Scientist: The target is an SCP2 domain-containing protein from Actinomycetota: MSKKRTMKKRAAWEAKQLKKEMKKAKARKRRRRLLLLSLIAGGVMAAQASRKPKPTPGSGTVTLKDAEPGPLAFMMSEMVKGFLQDPSKKALADKMNVSVAIQDLDNQEMAATMDFKASDVTVSNGAAGADIYIGTELALLLSLSGAGKGKQMLQWLKTEDGKKVVNAVKSGRFKVKGAIKNAPQMALFQKFLTPTG

The starting nanobody is: QVQLQESGGGLVQAGGSLRLSCAVSGIDFRKAYFYWYRQAPGKQRELVAIILTEDFMVYADSAKGRFTISRDNTKNTVYLQMDNLKPEDTAVYYCNAFYRGQHYWGQGTQVTVSS

This is the structural model for those sequences.
């Protein structure tokens, strides 16, 4: 066999191996993207309504459980109060019966739980016992609270802040527990958080 | 020992402005989060504002649009700029630090707004 034919066979084998590794990388990226989208894009999952009884609509009241709320508890309570001023957001919350904990992975005391009983929401310090847990870096949590001001969720993922979320998922710095088990409620929660233009 | 010392209070006419300062020592300032609280005579202490980062602040409804919390990491100092003051803003203003899961309080500074 000529040197040219042997070099051609080696190059073809190398191209095949590169294509195989690119497919593996694409599959890993797709799985992480789907996890990320399930955390952020609740609207698609909301069409698959829960079989649980619909909660009685609430008064739109937010209550801080603790006399000395931690920074995340205060932040979350003010954010939820703001969202509940919008009748469409209140209607989303009125379908919810779920608790969601948010925690800074670098400072375990930086944690809060939002307990949605329809649009009556109790916010407490700590992350213990919540139905859904979301853990990540504080800087990213703060970026998510601003995510989608004037932007759609998929376009937001292409922004600098959205790229930080994708990178955090890849590196294990964005942890989610209970989202699949509570998928309809997670979808409602994500739609509740998504700004409406 | 953790110390929070407020200053900059005083008497001001309605519509006026004050800048409160909170000098902080005894903790790693950059790893702490800071609040301003206030307590009017005969009322419960209430949250005014929190600063999580130089660029992320949360305000109670009573403070929105009029008050600005800020921090200077080089001076270990927290500020509350209060504009368009009203008699209802008359209170003792307290600085609070959240550090390693604990709340630390200053002694407070009096703000009095005359009509």

How does it sit, numbering each chain sequentially?

Colleague: All structures and outcomes here are computed predictions, untested by experiment. The binder's Y33, Y35, L47, I50, F56, V58 and F98 cover a largely hydrophobic patch around the target's P71, F74, M75, M110, L138 and L142. Binder Y35 also hydrogen-bonds to the backbone of target P69, and binder W105 to target E68.

Scientist: The first step is F to G at binder position 98, in CDR3, where the ring rests against target P71, E109 and M110. What happens?

Colleague: Predicted binding is far weaker, and no reliable pose emerges. Removing the side chain probably leaves a hole in the interface.

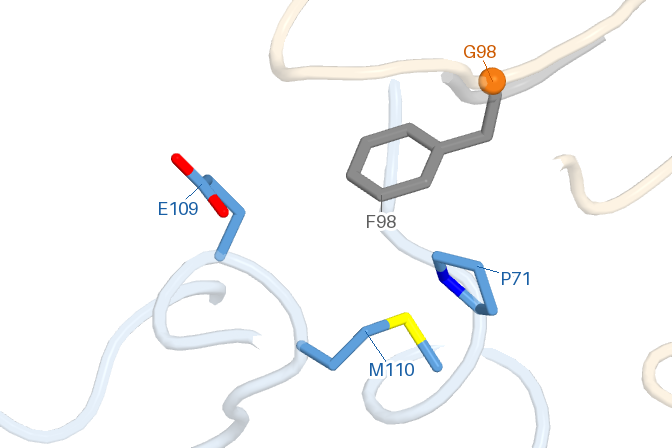
F to G at position 98, overlaid on the earlier pose, with the old residue gray, the new orange, and target P71, E109 and M110 blue. Dashes in these pictures mark polar contacts in a single prediction; the text goes by what most predictions agree on, which may be fewer bonds.

Scientist: What about G to L at position 101, a CDR3 residue that grazes target E109?

Colleague: Computed binding drops sharply, leaving the placement uncertain. The loop may need glycine's flexibility or small size.

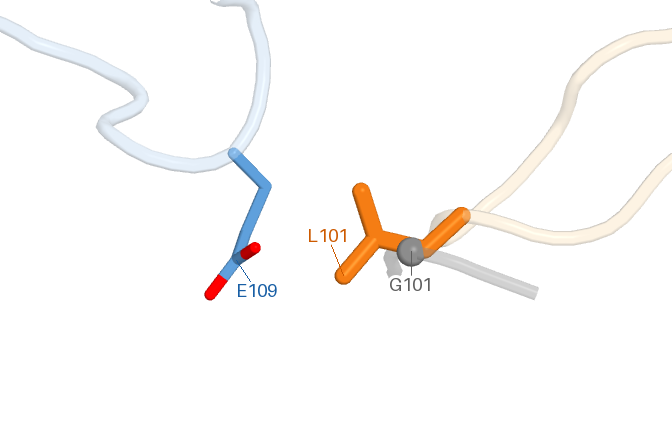
G to L at position 101, beside target E109.

Scientist: Next come V to L at position 58 and H to D at position 103. The valine touches target F74, M75 and E78, the histidine target E68.

Colleague: The pair comes out far behind in the prediction, with no trustworthy pose. Aspartate could repel E68, or leucine could crowd its site.

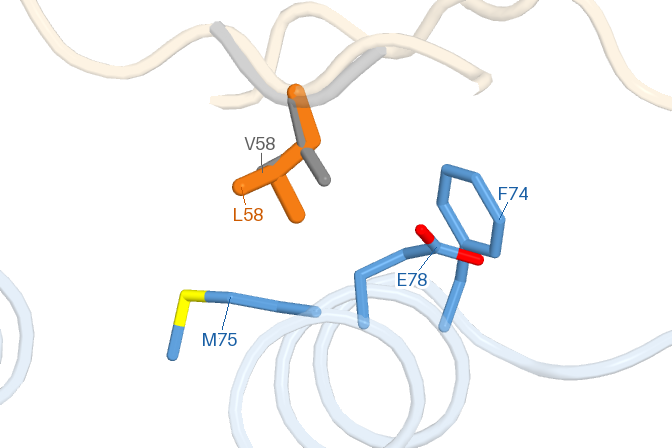
V to L at position 58, overlaid on the earlier pose near target F74, M75 and E78.

Scientist: And M to P at position 57, in CDR2, which has no lasting contact with the target?

Colleague: That is predicted to be helpful, and it becomes the current lead. Proline makes no consistent contact either, so contacts don't explain the gain. It may stiffen the backbone between binder F56 and V58.

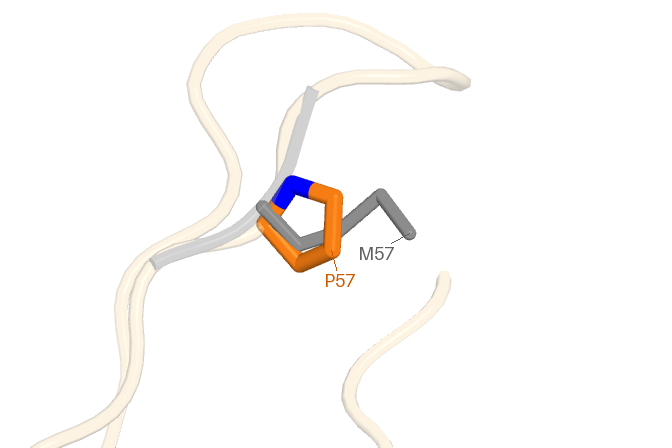
M to P at position 57, with no target residue close enough to draw.

Scientist: Now take Y to Q at position 35 with G to K at position 101. The tyrosine bonds to target P69 and leans on P71; the glycine brushes E109.

Colleague: This variant is predicted to bind much more weakly than the current lead. Its pose is unresolved, and losing either the ring or the glycine could be responsible.

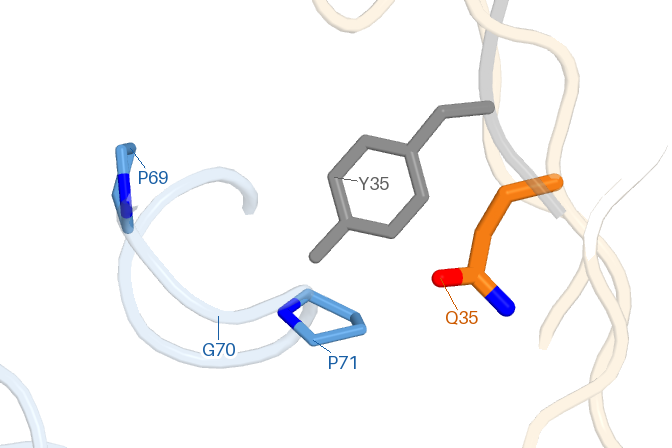
Y to Q at position 35, with target P69, G70 and P71.

Scientist: How about L to R at position 52, which touches target M75 from CDR2, plus G to Y at position 101, near target E109?

Colleague: Predicted binding falls steeply, and the binder finds no dependable placement. A charge may suit these hydrophobic surroundings poorly, though the glycine is again replaced too.

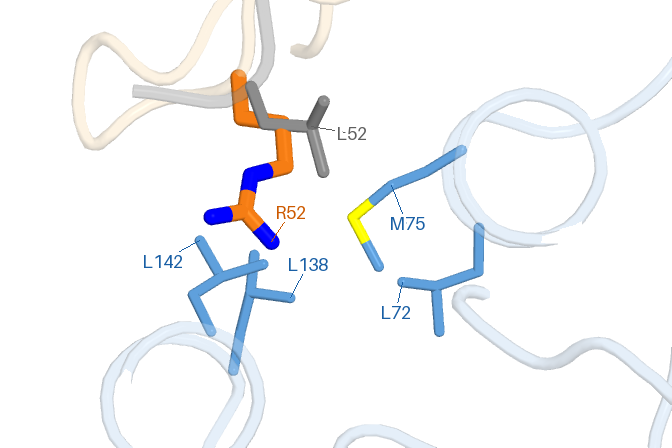
L to R at position 52, overlaid on the earlier pose among target L72, M75, L138 and L142.

Scientist: And L to D at position 52 alone, at that same M75 contact?

Colleague: It is predicted to be very harmful. Aspartate hardly reaches M75. Binder Y35 gains a hydrogen bond to target G70's backbone, but binder Y33 and F56 lose target L138 and M75, respectively. The site seems to need a nonpolar side chain.

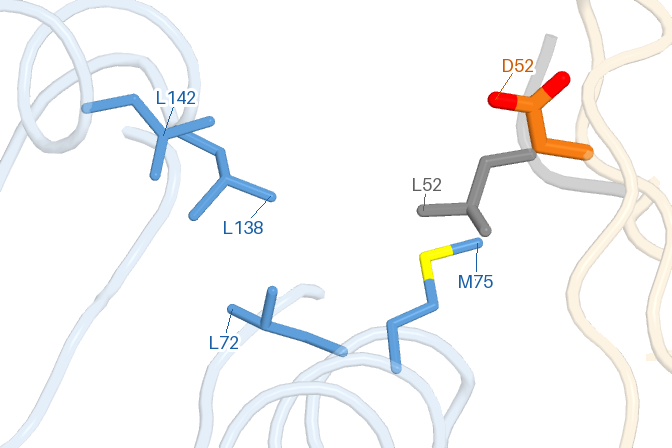
L to D at position 52, among target L72, M75, L138 and L142.

Scientist: Suppose L to F at position 52, against target M75, comes with Y to G at position 59, which skims target F74 and E78?

Colleague: Computed binding goes far down, without a convincing pose. Glycine might loosen the strand beside CDR2, but this step cannot separate the edits.

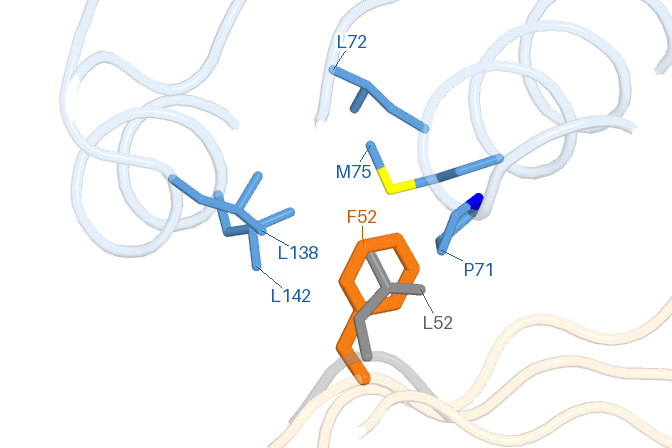
L to F at position 52, with target P71, L72, M75, L138 and L142.

Scientist: What of F to A at position 56 and H to N at position 103? The phenylalanine covers target M75 and L142, and the histidine meets E68.

Colleague: Together they are predicted to bind far more weakly. No clear pose forms; lost hydrophobic cover is a plausible cause, though asparagine may contribute.

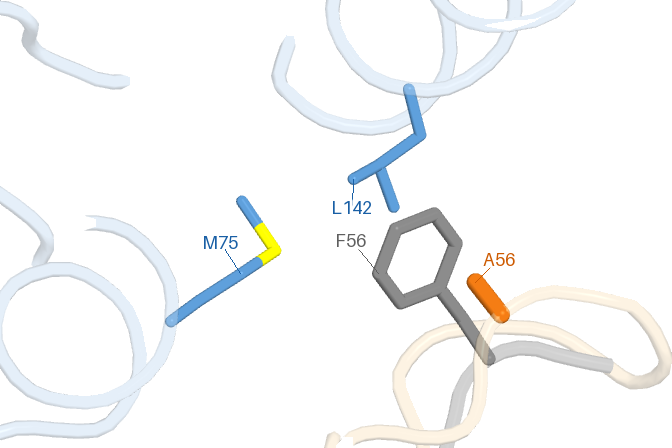
F to A at position 56, facing target M75 and L142.

Scientist: Then I to V at position 50, which contacts target P71 and F74, with F to W at position 98, on target P71, E109 and M110?

Colleague: Predicted binding is stronger, so both join the current lead. Valine keeps only F74, tryptophan retains the old ring's partners, and binder Y35 gains a hydrogen bond to target G70's backbone. The larger ring may fill its site better, though neither edit is isolated.

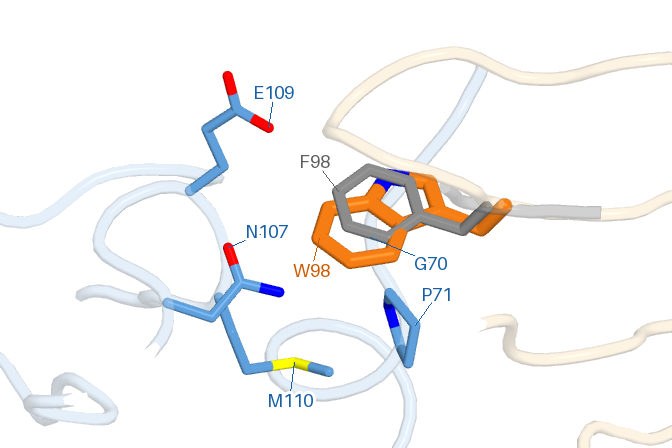
F to W at position 98, with target G70, P71, N107, E109 and M110.

Scientist: From there, consider V to L at position 50 and L to F at position 52. The valine touches target F74, and the leucine at 52 now lies against target L142.

Colleague: This comes out ahead in the prediction, and both edits carry forward. Binder L50 reaches target P71 and F74, while F52 spans target P71, M75, M110, L138 and L142. Together they probably fill the patch more completely. The earlier setback with F52 may therefore reflect the glycine at 59 or different neighbours.

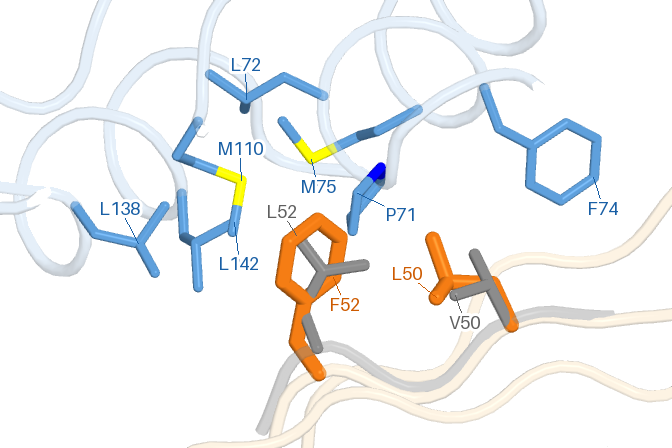
V to L at position 50 and L to F at position 52, near target P71, F74, M75, M110, L138 and L142.

Scientist: What does Y to K at position 35 do? The tyrosine sits on target P71 and hydrogen-bonds to the backbones of P69 and G70.

Colleague: Computed binding goes down. Lysine keeps only the P69 bond, and binder H103 loses its own bond to that backbone. Tyrosine apparently combines packing and bonding in a way a flexible chain cannot.

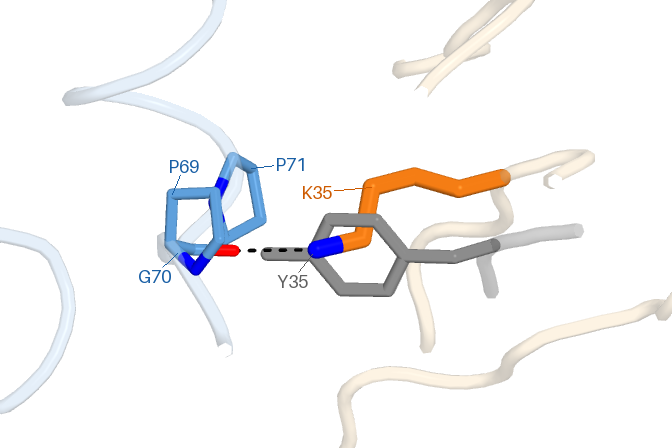
Y to K at position 35, beside target P69, G70 and P71.

Scientist: And L to I at position 50, on target P71 and F74, with F to S at position 52, whose ring spans the hydrophobic patch?

Colleague: Predicted binding is much weaker. Isoleucine preserves leucine's contacts, but serine holds none steadily, and binder F56 loses target M75 and L142. That suggests the missing ring is the main cost.

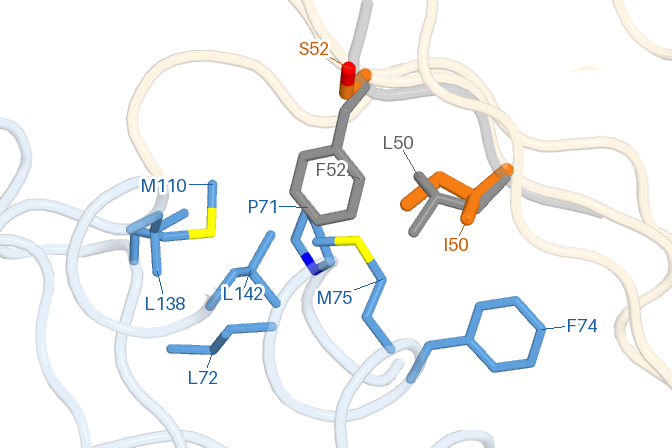
L to I at position 50 and F to S at position 52, near target P71, F74, M75 and L142.

Scientist: How about F to M at position 56, on target M75 and L142, with V to N at position 58, on target F74, M75 and E78?

Colleague: They fall far behind in the prediction. Methionine retains just L142 and asparagine just F74, so reduced packing around M75 is a likely reason.

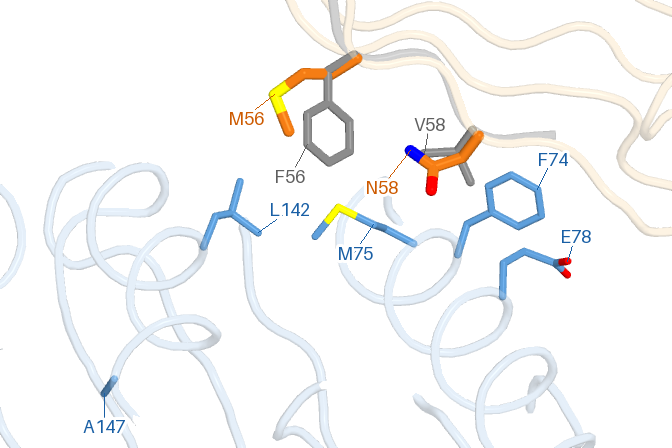
F to M at position 56 and V to N at position 58, with target F74, M75, E78 and L142.

Scientist: Take D to T at position 28, which lacks stable target contact, and F to P at position 56, over target M75 and L142.

Colleague: The combination is predicted to be harmful. Neither new residue engages the target steadily, and binder F52 loses target P71, M75 and M110. Binder R45 gains a salt bridge to target E68, and binder L50 reaches M75, but these apparently cannot repay the lost packing.

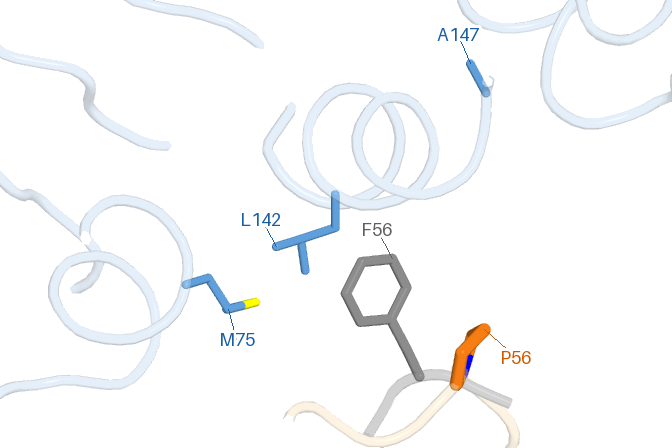
F to P at position 56, near target M75, L142 and A147.

Scientist: Which design is best overall?

Colleague: The one carrying L50, F52, P57 and W98. It has a confidently modelled interface and is predicted to bind far more tightly than the start: QVQLQESGGGLVQAGGSLRLSCAVSGIDFRKAYFYWYRQAPGKQRELVALIFTEDFPVYADSAKGRFTISRDNTKNTVYLQMDNLKPEDTAVYYCNAWYRGQHYWGQGTQVTVSS

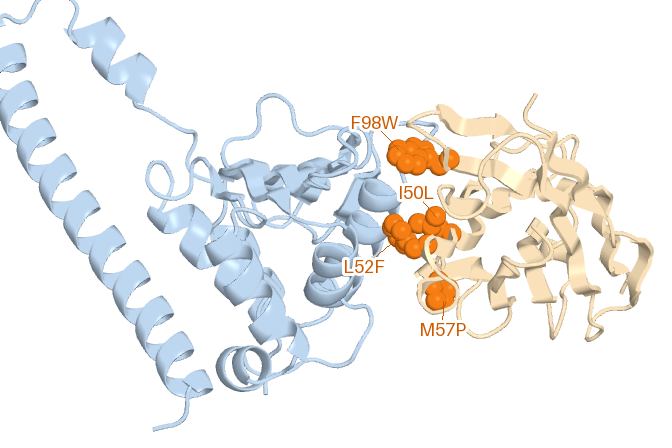
The final complex, with the target pale blue, the binder pale orange and the changed side chains as orange spheres.

Scientist: So what does this target want from a binder?

Colleague: The predictions favor a well-filled hydrophobic face: aromatic rings at binder positions 52, 56 and 98, with leucine at 50 and valine at 58, covering target P71, F74, M75, M110, L138 and L142. At the edge, they favor keeping binder Y35 and H103 for hydrogen bonds to the target backbone from E68 to G70. Proline at 57 seems to help indirectly. They disfavor small or charged residues in the hydrophobic face, bulk in place of binder G101 and, less certainly, glycine at 59.